# Side-chain variants of a minibinder against NADH-quinone oxidoreductase subunit 2

The target, NADH-quinone oxidoreductase subunit 2 from Lachnospiraceae (possibly one domain of it): MKEEIREIIDYYSKQRNPQEQENIVAMLREIQEAEGCITMKVQEEAAEALGVKPSVLSCIIKRYPSLKEVDYAHEMVLCTGKSCQCKNSMEILDMVRKEFGISKDGISADGSFHLTTRNCLKQCRTSPNMLLDGELYANLTKEKVISLLEKRR

The starting design, a 63-residue minibinder: GYFEDASKKDQIKLVRKRFIMLLMKKPGISQKELLKFVIKQSQYLSFKGLEALFDIYFAIIDN

Folding the sequences together gives this model.
Amino acid sequence: MKEEIREIIDYYSKQRNPQEQENIVAMLREIQEAEGCITMKVQEEAAEALGVKPSVLSCIIKRYPSLKEVDYAHEMVLCTGKSCQCKNSMEILDMVRKEFGISKDGISADGSFHLTTRNCLKQCRTSPNMLLDGELYANLTKEKVISLLEKRR
Amino acid sequence: GYFEDASKKDQIKLVRKRFIMLLMKKPGISQKELLKFVIKQSQYLSFKGLEALFDIYFAIIDN
């Protein structure tokens, strides 16, 4: 564990009320700013220093959308609206889940991608569509999606 | 199956009962005291039970 992360944990553990929500959230935000995410290892050490179970930190992190436990590098949003479903978007979704080992939390097995879905990306004429790091990719095939993701691993 | 569903249902029921009892005992309880209660209960709850408790906690403080 990096010395900067240890210093952050030490600082917040010595505050007047270290188990208060504001203190915990401030600590978690600084850790994420320094390291990109709040790993389970860091949560275990932070929890010990604050005198709480690690599961307390995990529950708080899940409440805050801006906090993440995995340092994924890429965000992908696949359209699964009815128009896209008619054009095999579900086959692409199933393929991505299987080939990249997408967990229940939407994280690929290698930790590099976070997959979510949306009902509509307002581009039905070019379906299937996805956003990859905010950039629209249209007229998708399984092969095109594999190529786009493999370039970013 | 049914056994897993009953176990989760029992944990949620217990969490709600504990929260109701706390609120009846201290109707003006602060957010800080609520979180202290949740943290204390985390020693006795499974992860699923704790998630249910935090869901209720955040529902209360978000009002």

The site brought together two stretches of the target. One held Q19, E20, Q21 and I24. The other ran from loop residues V52 and K53, along a helix bearing S55, V56, C59, I60, K62 and R63, to Y64.

The starting binder faced this surface with two helices. From helix 2, K32 and L35 met the target around E20, while I39 and Q43 lay against target V52 and K53. Helix 3 laid F47, L50, F54 and F58 along the target helix, with salt bridges from binder E51 to target K62 and from binder D62 to target R63.

All structures and effects on binding here were computed predictions, and none was measured. Each round mutated the binder that was the running best at the time.

## Round 1: I to L at position 61

Changing I to L at position 61 was predicted to loosen the binder's hold relative to the starting design. The isoleucine, near the end of helix 3, had only grazed target Q21, yet the leucine variant could not be placed on the target with confidence. So slight a contact did not explain the loss. I61 stayed.

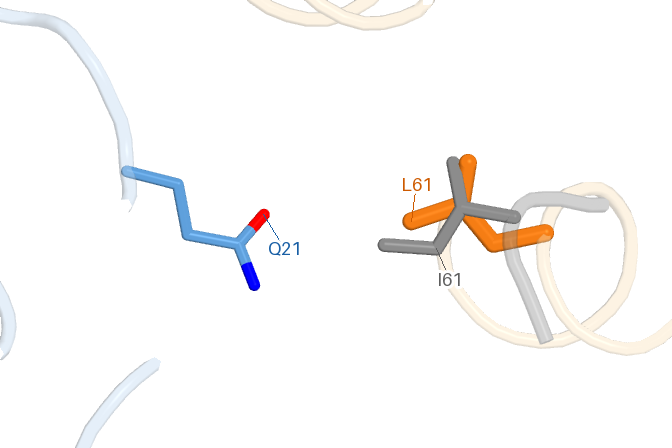
I to L at position 61 near target Q21, overlaid on the earlier pose, with the old side chain gray, the new one orange and the target blue. In every panel, a dashed line is a polar contact in that particular model; a bond that most other predictions lack is treated as absent in the text.

## Round 2: L to Q at position 35

The variant with L to Q at position 35 looked, in the prediction, like a worse binder than the running best. The leucine on helix 2 had rested against target E20 and Q21, whereas glutamine gave no reliable pose. Even polar residues offer methylene groups to pack against, and an amide probably suited that surface less well than a hydrocarbon. The mutation was dropped.

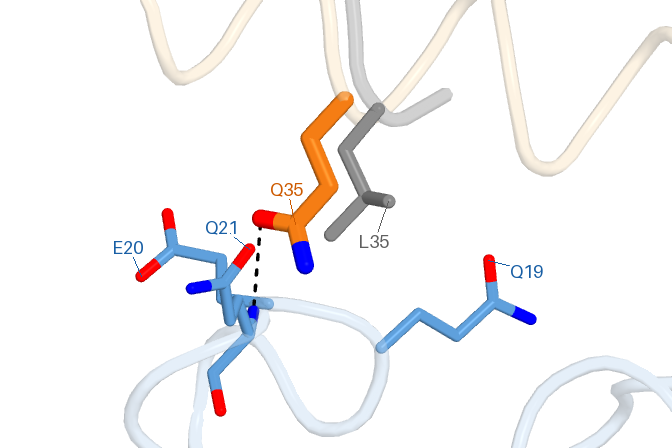
L to Q at position 35, with target Q19, E20 and Q21.

## Round 3: L to I at position 50

With L to I at position 50, the design was modelled as a far stronger binder and became the running best. This helix 3 position kept its contacts with target S55 and V56 but exchanged C59 for K53. Nearby, the backbone of binder L45 gained a hydrogen bond to target K53, while binder Q43 stopped packing against K53 and binder F47 came away from C59.

Isoleucine has the same volume as leucine but branches closer to the backbone. That shape may have let the binder settle more snugly against the target loop.

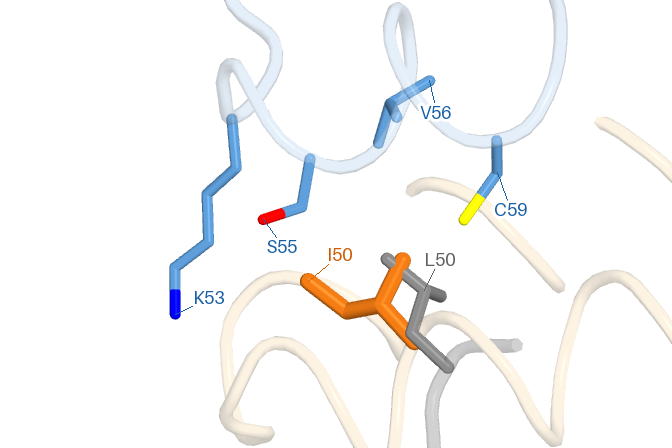
L to I at position 50, among target K53, S55, V56 and C59.

## Round 4: L to F at position 35

Predicted affinity increased over the running best following L to F at position 35. The ring retained the leucine's contacts with target E20 and Q21 and reached further, to I24 and I60. Binder K32 lost its packing and salt bridge with E20, but covering those hydrophobic side chains apparently outweighed the loss. F35 was carried forward with I50.

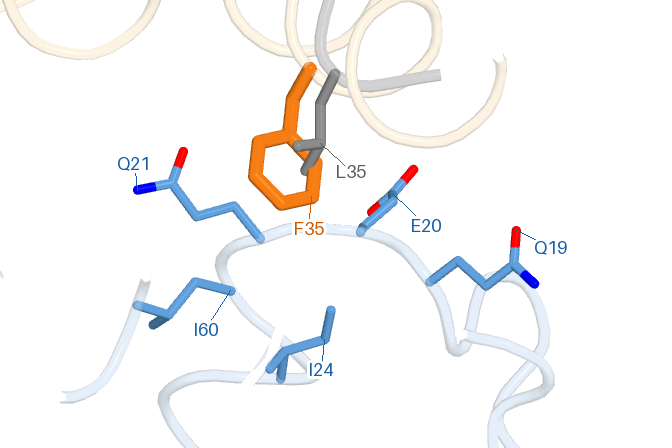
L to F at position 35, with target Q19, E20, Q21, I24 and I60.

## Round 5: I to L at position 39

The short version for I to L at position 39 was much worse predicted binding. On helix 2, the isoleucine had sat against target Q19 and V52. In the variant the binder shifted, and the leucine met target E75 and V77, outside the original site. Its branching may have fitted poorly beside V52, although contacts in a different pose could not establish that. I39 was retained.

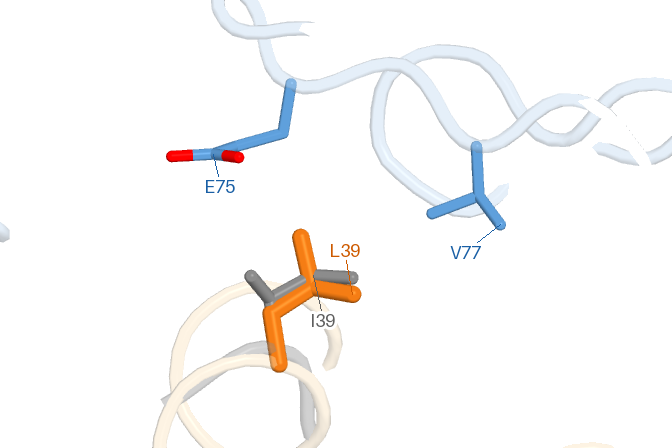
I to L at position 39, with target E75 and V77 and the earlier binder overlaid on the variant's pose.

## Round 6: Q to V at position 31 and Q to A at position 43

Given Q to V at position 31 and Q to A at position 43, the design was expected to bind much worse. Both helix 2 glutamines had been peripheral, Q31 brushing target Q21 and Q43 brushing target G51 and K53. The variant had no dependable pose. Those light contacts did not account for so large a loss, and neither mutation could be blamed alone. Both were discarded.

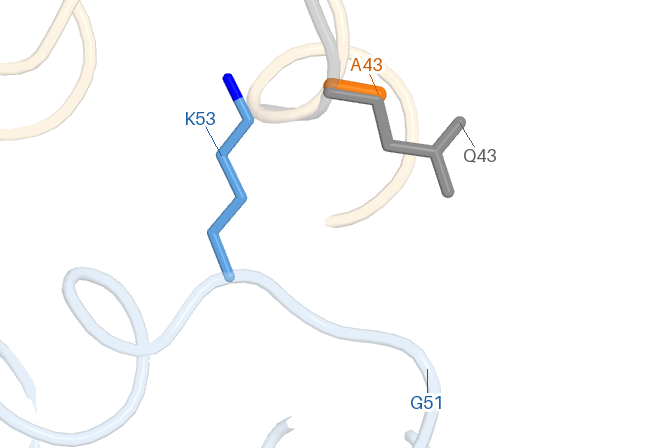
Q to A at position 43, overlaid on the earlier pose beside target G51 and K53.

## Round 7: F to N at position 35

Mutating F to N at position 35 left the computed hold far looser than that of the running best. The phenylalanine had spanned target E20, Q21, I24 and I60, and with asparagine no convincing arrangement emerged. A short amide presumably could not replace the ring's reach or hydrophobic surface, in keeping with the earlier glutamine result. F35 stayed.

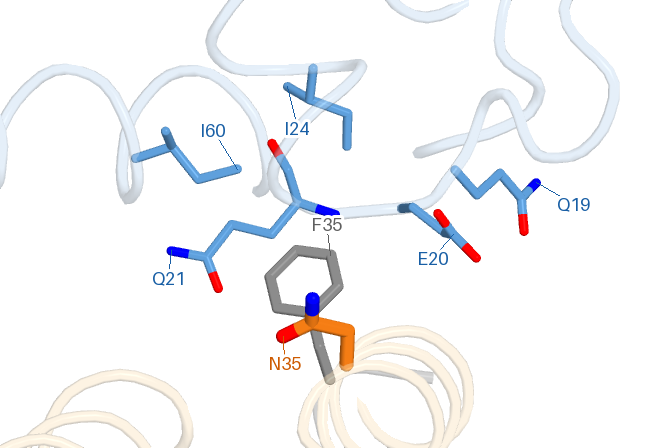
F to N at position 35, overlaid on the earlier pose with target Q19, E20, Q21, I24 and I60.

## Round 8: E to F at position 51 and I to V at position 61

The variant combining E to F at position 51 with I to V at position 61 looked like a far worse binder when modelled. It removed the salt bridge from binder E51 to target K62 and shortened the residue that skimmed target Q21, and its placement was uncertain. The salt bridge was a tempting explanation, but changing position 61 alone had already hurt in round 1. Neither mutation was kept.

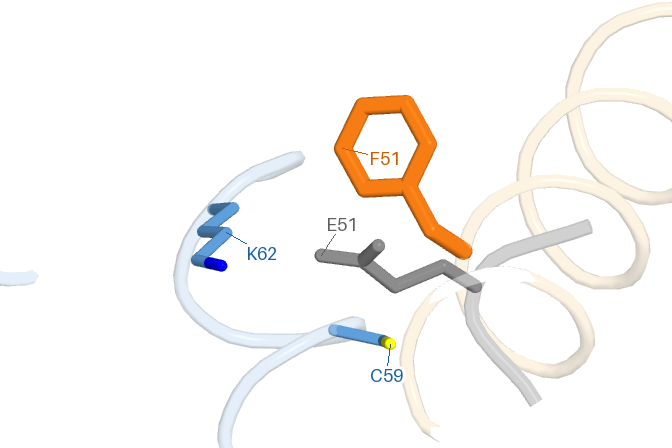
E to F at position 51, overlaid on the earlier pose near target C59 and K62.

## Round 9: Q to N at position 43 and F to D at position 47

With Q to N at position 43 and F to D at position 47, the design was predicted to be a stronger binder than the running best. N43 remained marginal, just reaching target K53. At the start of helix 3, where phenylalanine had leaned on target S55, the aspartate formed a hydrogen bond to it. Binder E51 meanwhile lost its salt bridge with target K62.

A carboxylate is a natural partner for a serine hydroxyl, which offered a plausible reason for the gain, but the two mutations were never separated. Both joined F35 and I50 in the running best.

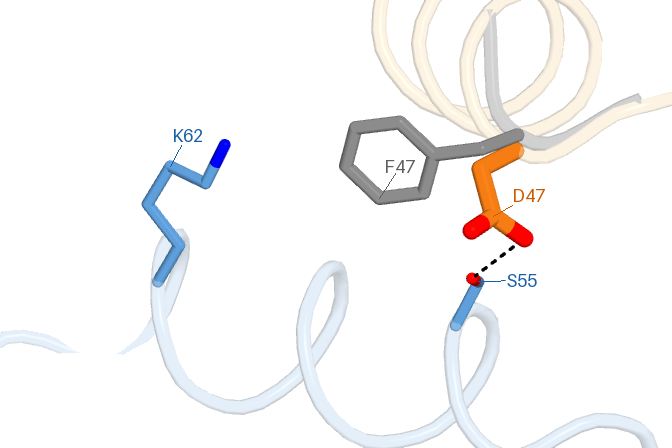
F to D at position 47, with target S55 and K62.

## Round 10: S to V at position 42 and E to W at position 51

Computed affinity decreased following S to V at position 42 and E to W at position 51. Both original residues had made only glancing contact. The valine packed against target K53 and V56, with a backbone hydrogen bond to K53, and the tryptophan covered target S58, C59 and K62.

However, binder I39, I50 and F54 lost their packing against target V52, V56 and I60, respectively. Added bulk at the edges may have propped the hydrophobic centre apart. The pair was dropped.

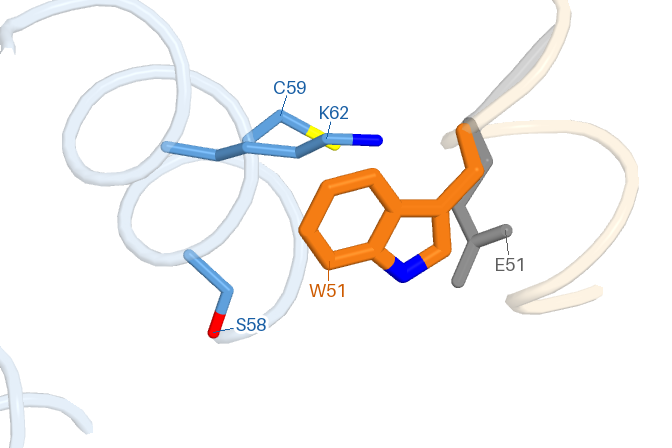
E to W at position 51, with target S58, C59 and K62.

## Round 11: F to E at position 35

For F to E at position 35, the prediction in brief was likely worse binding. In the running best the ring lay against target E20, Q21 and I24, whereas glutamate only skirted E20 and Q21. Binder K32 gained a salt bridge to target E22, but binder F54 and Y57 lost packing against target I60 and Q21. A polar replacement again seemed to cost hydrophobic contact, perhaps with added repulsion from E20. F35 was retained.

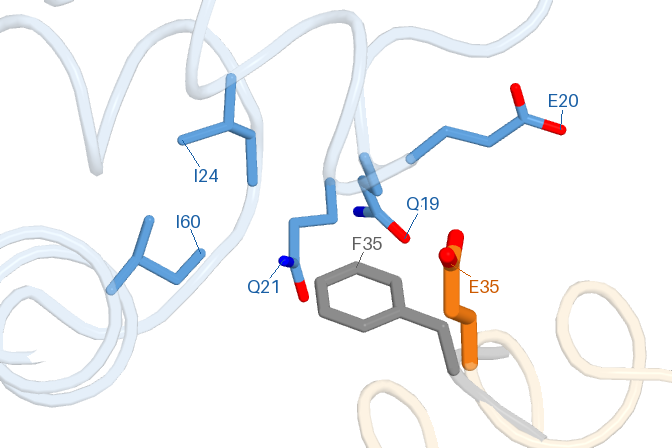
F to E at position 35, among target Q19, E20, Q21, I24 and I60.

## Round 12: E to L at position 51

The variant with E to L at position 51 was expected to bind about as well as the running best. Glutamate and leucine alike made only faint contact with target C59. With the salt bridge to target K62 already gone, there was apparently little to lose by removing the charge. E51 stayed.

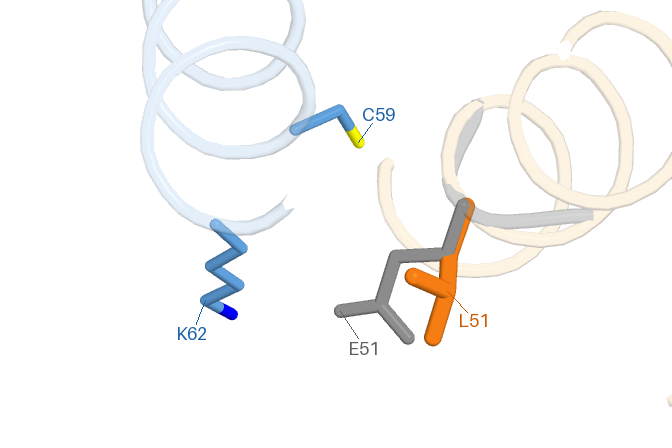
E to L at position 51, near target C59 and K62.

## Round 13: D to Y at position 62

Changing D to Y at position 62 left the modelled hold about as it was. At the end of helix 3, the aspartate's salt bridge to target R63 gave way to a light touch of tyrosine on target Y64. That ion pair probably contributed little, as is common where water competes for the charges. The running best kept D62.

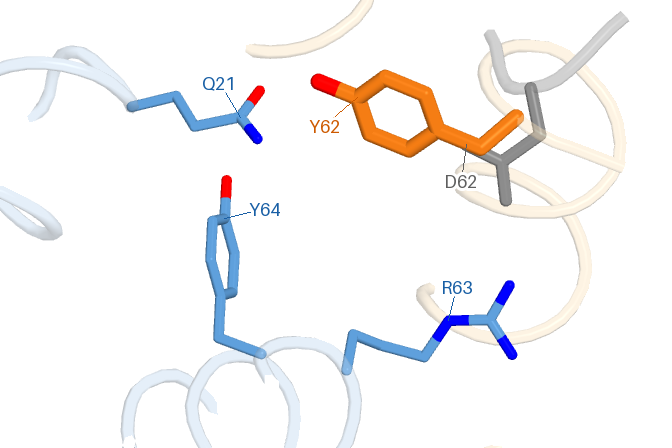
D to Y at position 62, with target Q21, R63 and Y64.

## Round 14: F to Y at position 58

The variant with F to Y at position 58 looked like neither a better nor a worse binder in the prediction. The helix 3 ring still lay against target R63, and its new hydroxyl formed a hydrogen bond with target Q21. That bond may only have repaid the cost of stripping water from the partners. The mutation was not adopted.

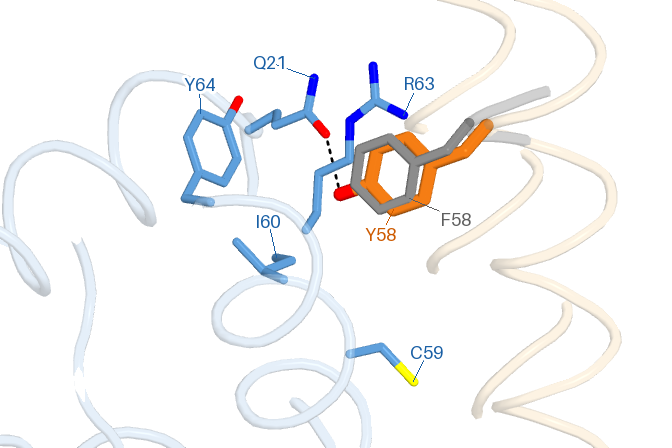
F to Y at position 58, among target Q21, C59, I60, R63 and Y64.

## Round 15: S to T at position 42 and F to L at position 58

With S to T at position 42 and F to L at position 58, the design was computed to be a weaker binder. Leucine preserved the contact with target R63. Threonine engaged more than serine had, packing against target V56 and making a backbone hydrogen bond to K53, but binder I50 lost V56.

The same loss had accompanied valine in round 10, suggesting that a β-branched residue at position 42 competed with I50. Removing the ring at position 58 could also have mattered. Neither mutation was kept.

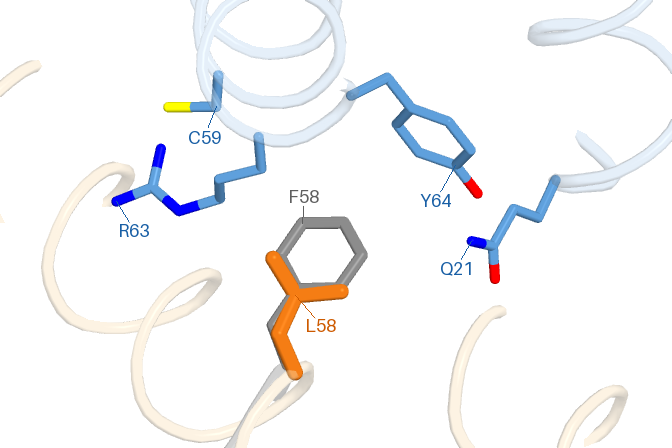
F to L at position 58, with target Q21, C59, R63 and Y64.

## Round 16: I to M at position 39

Predicted affinity was maintained following I to M at position 39. Methionine kept the contact with target V52 and added V56, without a clear benefit. Its flexible, unbranched chain may have adapted to a space that leucine had fitted poorly. I39 remained in the running best.

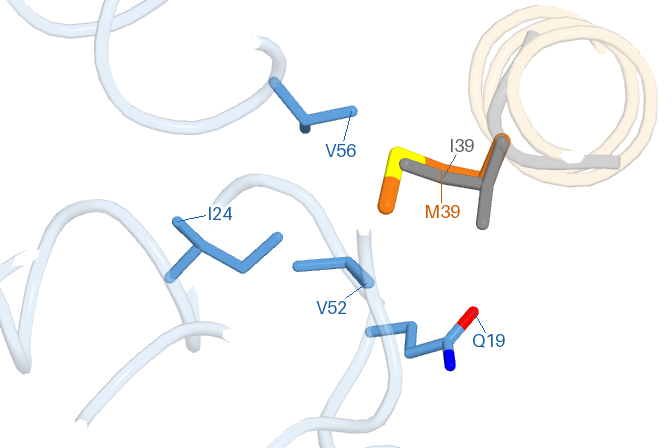
I to M at position 39, with target Q19, I24, V52 and V56.

## Round 17: F to Y at position 35 and F to G at position 54

In short, F to Y at position 35 with F to G at position 54 gave far worse predicted binding. Tyrosine still lay against target E20 and Q21 and hydrogen-bonded to the backbone of Q19, but lost I24. Glycine made no consistent contact where F54 had covered target V56, C59 and I60. Binder F58 reached target I60 and binder E51 regained its bridge to K62, while binder I39 left V52.

Removing a central ring, and putting glycine in a helix, was a plausible cause, though the tyrosine's share remained unknown. Both mutations were discarded.

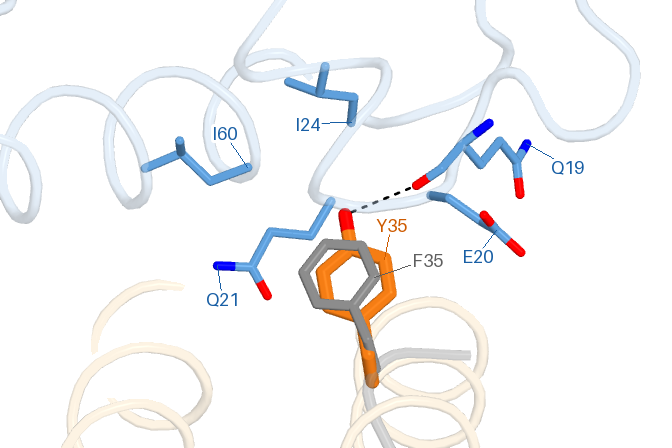
F to Y at position 35, with target Q19, E20, Q21, I24 and I60.

## The final design and what the target wants

The best design overall came from round 9 and was predicted to bind far better than the start. It carried L to F at position 35, Q to N at position 43, F to D at position 47 and L to I at position 50, and its interface was modelled with confidence.

The final sequence: GYFEDASKKDQIKLVRKRFIMLLMKKPGISQKELFKFVIKQSNYLSDKGIEALFDIYFAIIDN

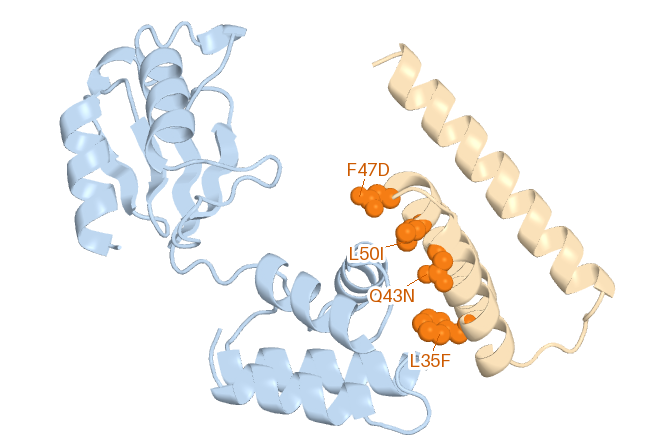
The whole final complex, with the target pale blue, the binder pale orange and the side chains that differ from the start as orange spheres.

The predictions favored a closely fitted hydrophobic centre. On the binder, that meant isoleucine at position 50 against target K53, S55 and V56, phenylalanine at 35 against target E20, Q21 and I24, and isoleucine or methionine at 39 against target V52. Binder F54 covered target V56, C59 and I60 and appeared worth preserving, although it was never changed alone.

Around that centre, the favored design made hydrogen bonds from its L45 backbone to target K53, from Y57 to target Q21, and from D47, introduced together with N43, to target S55. The rim allowed some choice, with glutamate or leucine at position 51, phenylalanine or tyrosine at 58, and aspartate or tyrosine at 62.

The predictions argued against glutamine, asparagine or glutamate at position 35 and against leucine at 39 or 61. More tentatively, because the evidence came from paired mutations, they disfavored glycine at 54 and β-branched residues at 42, where new contacts came with a loss of central packing.